# Reading a nanobody interface with archaeal ferredoxin

The target is an archaeal ferredoxin: MDKKEIFSRIKGMKDAKSNHKISSADSTGSTKAKYRIRYERDLCIGVAACVMSSPKYWEMDGEGKAILKQGREVSPGIFEIEISEEDYEESFGAAKECPVNCIHIINLETGEEII

The starting nanobody, numbered sequentially along its chain: QVQLQESGGGLVQAGGSLRLSCAASGTGWSISISGWYRQAPGKERELVASIQTNGRTNYADSVKGRFTISRDNAKNTVYLQMNSLKPEDTAVYYCAVIARNIADPSIAYLYWGQGTQVTVSS

In silico complex, binder last:
Amino acid sequence: MDKKEIFSRIKGMKDAKSNHKISSADSTGSTKAKYRIRYERDLCIGVAACVMSSPKYWEMDGEGKAILKQGREVSPGIFEIEISEEDYEESFGAAKECPVNCIHIINLETGEEII
Amino acid sequence: QVQLQESGGGLVQAGGSLRLSCAASGTGWSISISGWYRQAPGKERELVASIQTNGRTNYADSVKGRFTISRDNAKNTVYLQMNSLKPEDTAVYYCAVIARNIADPSIAYLYWGQGTQVTVSS
Repeated sequence: MDKKEIFSRIKGMKDAKSNHKISSADSTGSTKAKYRIRYERDLCIGVAACVMSSPKYWEMDGEGKAILKQGREVSPGIFEIEISEEDYEESFGAAKECPVNCIHIINLETGEEII
Repeated sequence: QVQLQESGGGLVQAGGSLRLSCAASGTGWSISISGWYRQAPGKERELVASIQTNGRTNYADSVKGRFTISRDNAKNTVYLQMNSLKPEDTAVYYCAVIARNIADPSIAYLYWGQGTQVTVSS
């Protein structure tokens, strides 16, 4: 087993190509969606930095690539989920730890791609 | 190439404490996010704690308030202080470290320690 590239499998790959209407209303208590995580699966090299940084949103599939938990595939290989302000710092950290920049964060109020 | 040296495991009574260490070395590589996983017999390996490059930490719910991850950047060493140990914490603990090539930071690998046994007796 090559320890450099092996990680414990955390199953959960689910490819549901369902159309979701755009909604900024993910209110739980006083928070609403403020940011969007965009994940480009084809760029992922499988080092699992995102899983270590943010296990709430990330797990590894059986092919050695990251899965954005409950993420929607908005186009082939591109996955998105909206997150609230309280998850921003954790998610920014996960994106920053990615060595190939496959994780992006967009500010929903301004449209700015922060990372 | 990065080398990892784990230490600090052993047998301890419930309510006791242990401190795990994982020292990383490798010319030409920088250590980024680090963490500890554990695997009990018959169970899947699970993330226990992680510490990002910027110092942000994450903990499994089962260990929050009892375990503390920390890092000494000068020694390239990550620590897991385990307090108030329970028999349910019995597992092999693995250090997990991501190292990035200094000359080309897009080149990165995940390294695993050999594992250290922690046994908590009641």

All structures and binding effects here are computed rather than measured, and may be mistaken.

## The binder around target M52

Binder I33 in CDR1 rests against target A49, M52, S53 and E97, while S50 in CDR2 touches target M52 and hydrogen-bonds to its backbone. Is the binder predicted to bind better with I33F+S50N? No, far worse. No reliable pose emerges. Both side chains grow, so crowding near target M52 is plausible.

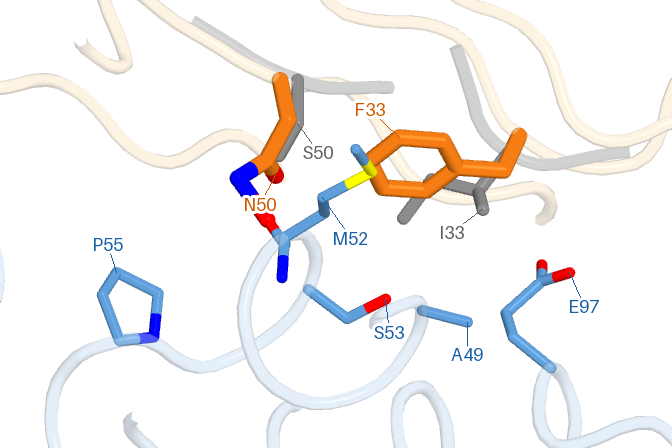
I33F+S50N near target A49, M52, S53 and E97, with old side chains gray, new ones orange and target residues blue. Here and below, any dashes link polar atoms that lie close in one sampled model; a bond that most other predictions lack is treated as absent in the text.

Does S50P+L110F weaken predicted binding, given that binder S50 bonds to target M52 and CDR3's L110 only grazes target V47 and M52? Yes, greatly. The binder's placement becomes uncertain. Proline has no hydroxyl and constrains the backbone, though the bulkier phenylalanine could also contribute.

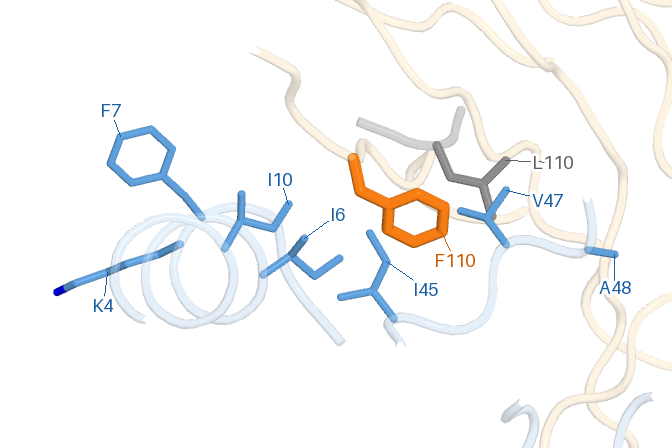
L110F near target I45, V47 and A48.

Binder I33 touches target A49, M52, S53 and E97, whereas CDR3's Y111 has no steady target contact. Does I33V+Y111W improve predicted recognition? Yes, recognition improves, and this design becomes the incumbent, the basis for the next round. V33 keeps target M52 and E97, and W111 makes no steady contact either. The smaller valine may fit more comfortably, but neither replacement is tested alone.

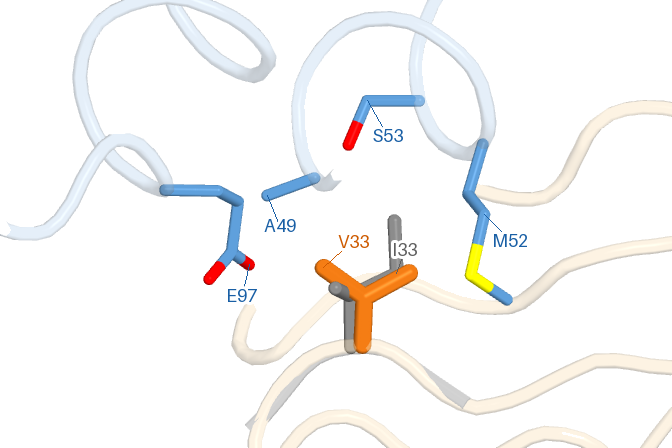
I33V beside target A49, M52, S53 and E97.

Binder N58 in CDR2 lies against target P55, and I98 in CDR3 against target V47, A49 and M52. True or false: N58F+I98W strengthens predicted binding. False; it falls far below the incumbent's. The model finds no dependable pose, perhaps because these sites lack room for aromatic rings.

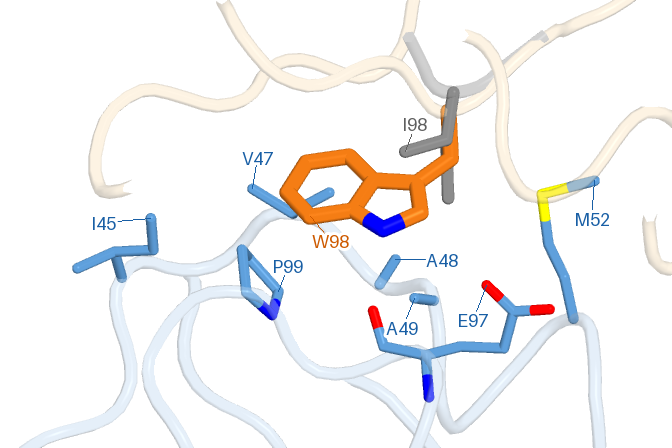
I98W overlaid on the earlier pose, near target V47, A49 and M52.

Is binding expected to be better with S32A+N58K, which alters binder S32 in CDR1, a light contact with target E97, and N58, the neighbor of target P55? No, much worse. Docking is uncertain. A long, charged lysine may suit the proline surface poorly, although the lost serine hydroxyl could matter too.

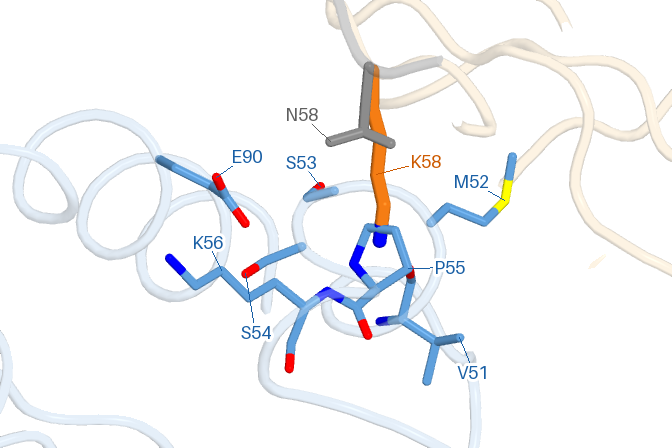
N58K overlaid on the earlier pose, near target P55 and K56.

Binder G35 in CDR1 just brushes target M52, whose backbone bonds to binder S50. Does G35P+S50D weaken modelled binding? Yes, severely. No convincing complex forms. Proline may distort the binder's strand, and aspartate cannot normally donate a hydrogen bond as serine does.

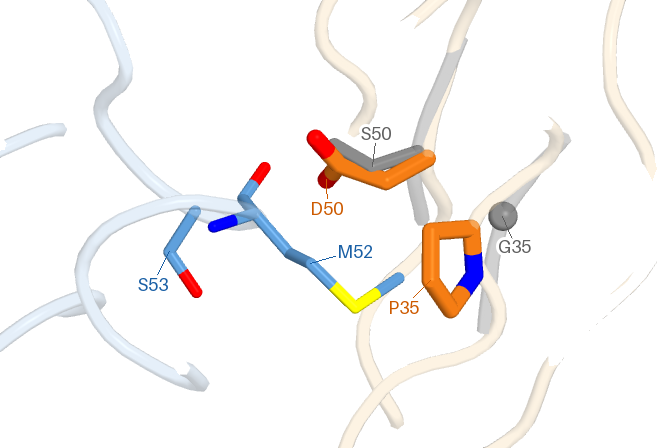
G35P+S50D overlaid on the earlier pose, beside target M52 and S53.

## The acidic patch and the V47 loop

In the incumbent, CDR2's R56 meets target E89 and E90, and binder I98 covers target V47, A49 and M52. Does R56L+I98F improve computed recognition? No, recognition worsens sharply. Binder L56 retains only target E89, and F98 loses target M52. Binder R100 gains a hydrogen bond to the target C98 backbone, which apparently cannot offset these losses or the removal of a positive charge beside two glutamates.

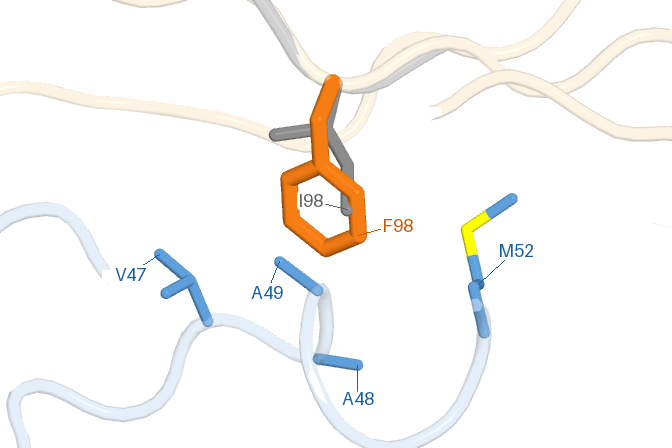
I98F near target V47, A49 and M52, with the old binder overlaid on the new pose.

True or false: S50L+R56K, replacing the binder's hydrogen-bond partner for target M52 and its arginine beside target E89 and E90, strengthens predicted binding. False; binding gets far weaker. The pose is unresolved. Leucine adds bulk and removes the hydroxyl, while lysine keeps the charge but may lack the reach needed.

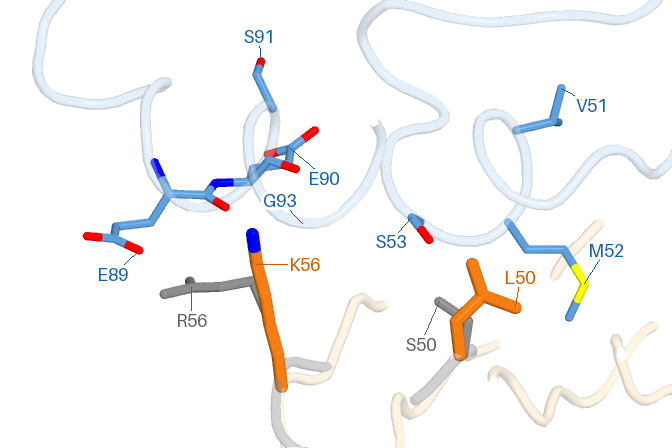
S50L+R56K overlaid on the earlier pose, near target M52, E89 and E90.

Binder I98 spans target V47, A49 and M52, and CDR3's S106 skims target I45, P99 and V100. Does the model favor I98L+S106Q? No, it predicts much worse binding. L98 holds only target V47 and Q106 merely grazes target P99, although binder V33 gains target A49. Leucine is as hydrophobic as isoleucine, so shape may matter here.

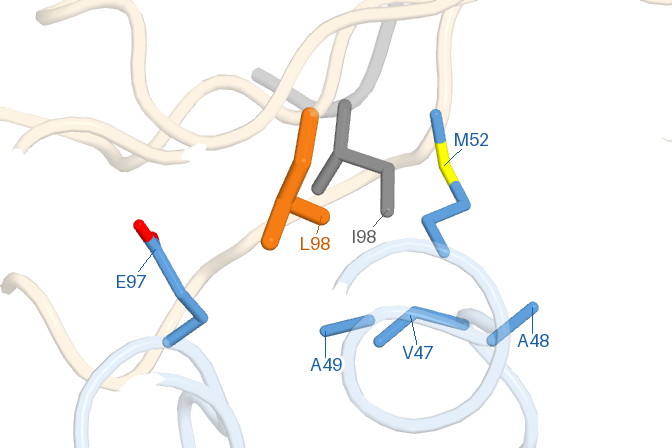
I98L near target V47, A49 and M52.

## CDR1 and CDR2 against the target's helices

Binder S50 bonds to target M52, and CDR2's N54 lightly touches target E97. Does S50F+N54Q weaken predicted binding? Yes, by a wide margin. No trustworthy pose results. Every replacement tried for S50 is larger and accompanies this result, suggesting a tight site, though each has a partner replacement.

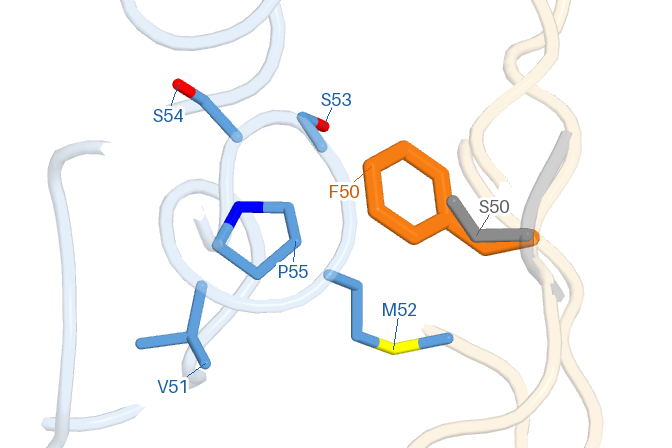
S50F overlaid on the earlier pose, near target V51, M52 and S53.

Does Q52L+L110Q improve expected recognition, where binder Q52 in CDR2 sits against target S53 and G93, and L110 grazes target V47 and M52? No, recognition is far poorer. The binder has no clear placement. Exchanging polar and oily side chains may mismatch either site.

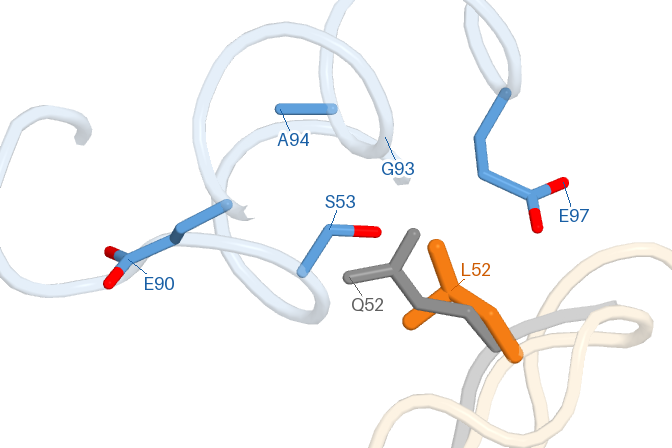
Q52L overlaid on the earlier pose, near target S53, G93 and E97.

Binder V33 contacts target M52 and E97, and R56 contacts target E89 and E90. True or false: V33I+R56K strengthens modelled binding. False; it weakens greatly, without a reliable pose. Since the starting design docks with I33, suspicion falls on lysine, which lacks arginine's broad charged tip.

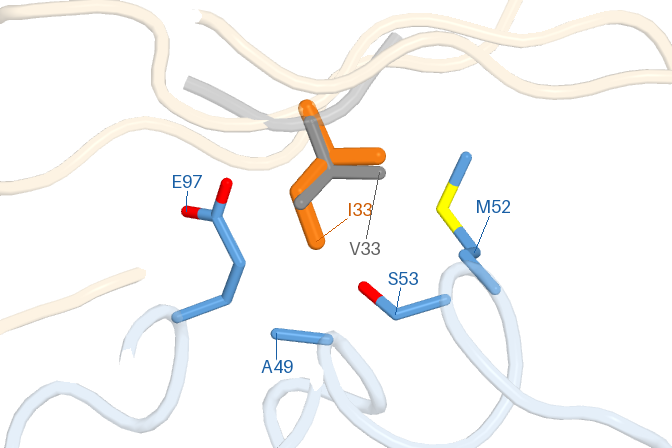
V33I overlaid on the earlier pose, near target A49, M52 and E97.

Is predicted binding better with G35K+N54A, at the binder's faint contacts with target M52 and E97, respectively? No, far worse. Docking is again unsettled. Glycine may leave space for the target's methionine that both lysine and proline would invade.

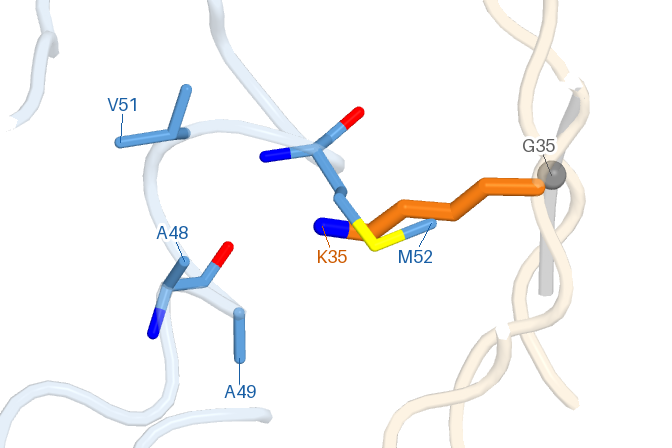
G35K overlaid on the earlier pose, near target A49 and M52.

## The target's loops and their surroundings

Binder N58 leans on target P55, and I98 on target V47, A49 and M52. Does N58G+I98V weaken computed binding? Yes, substantially. The pose shifts: G58 has no steady contact, and V98 keeps only target A49, which binder V33 now touches too. Trimming both side chains probably removes useful support.

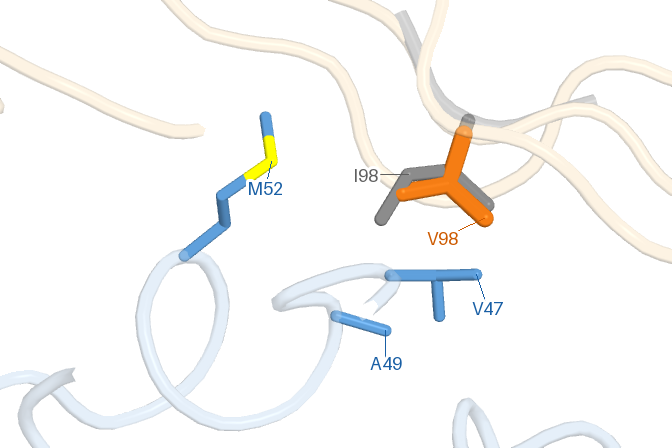
I98V near target V47, A49 and M52, with the old binder overlaid on the new pose.

Binder N58 and CDR3's A108 rest on target P55 and P99, respectively. Does N58E+A108M improve predicted recognition? No, it deteriorates badly. The pose is too uncertain to show why, but added charge near an acidic region or extra bulk against P99 could be responsible.

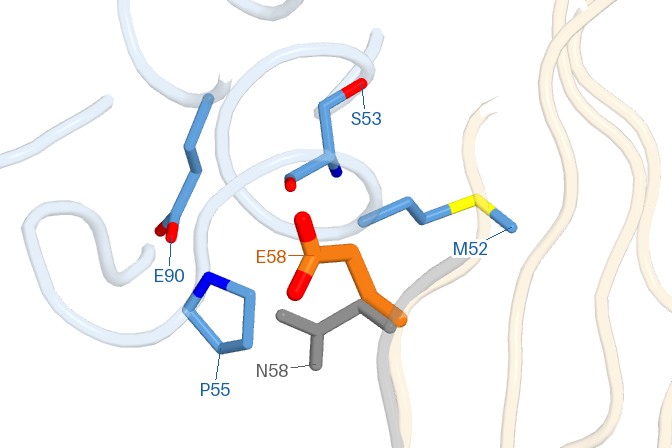
N58E overlaid on the earlier pose, near target P55 and E90.

CDR2's T53 hydrogen-bonds to target E97 through both backbone and side chain, while binder S106 skims target I45, P99 and V100. True or false: T53N+S106T strengthens expected binding. False; it becomes much weaker. No credible pose appears, possibly because asparagine cannot reproduce threonine's bonding geometry.

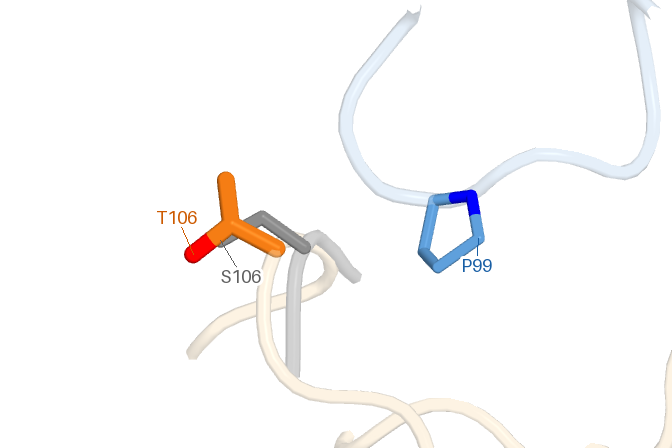
S106T overlaid on the earlier pose, beside target P99.

Binder I98 lies on target V47, A49 and M52, with S106 barely reaching target I45, P99 and V100. Is the binder predicted to bind better with I98N+S106V? Yes, better, and this becomes the incumbent. N98 gives up target M52 but keeps V47 and A49, adding a hydrogen bond to the V47 backbone. V106 settles against target V100. Binder V33 gains target A49 and a backbone hydrogen bond to target E97, which binder Q52 also now touches. Asparagine may supply a well-placed polar group that the hydrophobic alternatives do not, while valine suits a nonpolar neighbor. Their contributions cannot be separated.

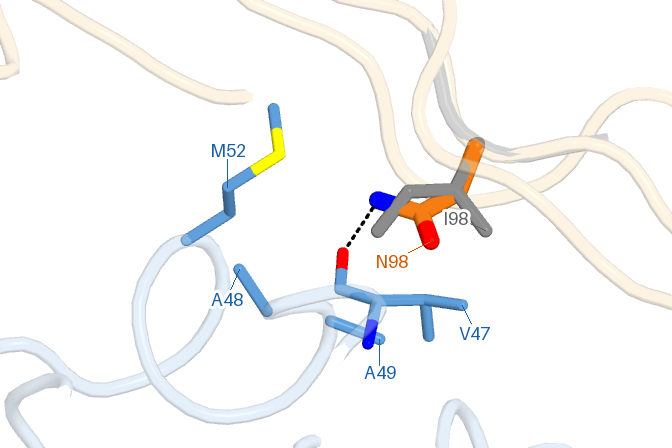
I98N near target V47, A49 and M52, with the old binder overlaid on the new pose.

## What this ferredoxin wants from a binder

The best design carries I33V+I98N+S106V+Y111W and is predicted to bind better than the start, with moderate confidence in its interface.

Its sequence is: QVQLQESGGGLVQAGGSLRLSCAASGTGWSISVSGWYRQAPGKERELVASIQTNGRTNYADSVKGRFTISRDNAKNTVYLQMNSLKPEDTAVYYCAVNARNIADPVIAYLWWGQGTQVTVSS

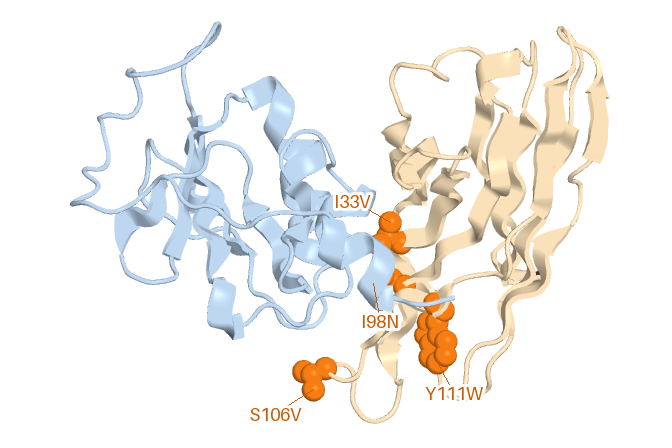
The final complex, with the target pale blue, the binder pale orange and changed side chains as orange spheres.

The predictions favor surrounding target M52 with binder V33, framework Y37 and L47, and a small hydrogen-bonding S50, with glycine kept at binder position 35. Along the target's helices, they favor polar Q52 and T53 at target E97, and arginine at binder position 56 beside target E89 and E90.

At the target's loops, they favor binder N58 on P55, N98 bonding to the V47 backbone, and compact nonpolar V106 and A108 on V100 and P99, respectively. Binder R100 also touches target P99 and bonds to the backbone of target K96 and E97, while binder Y109 rests on target K3.

The predictions disfavor extra bulk at binder positions 33, 35 and 50, replacing R56 or N58, and swapping other hydrophobic residues into position 98. Because every round pairs its replacements, these preferences remain inferences.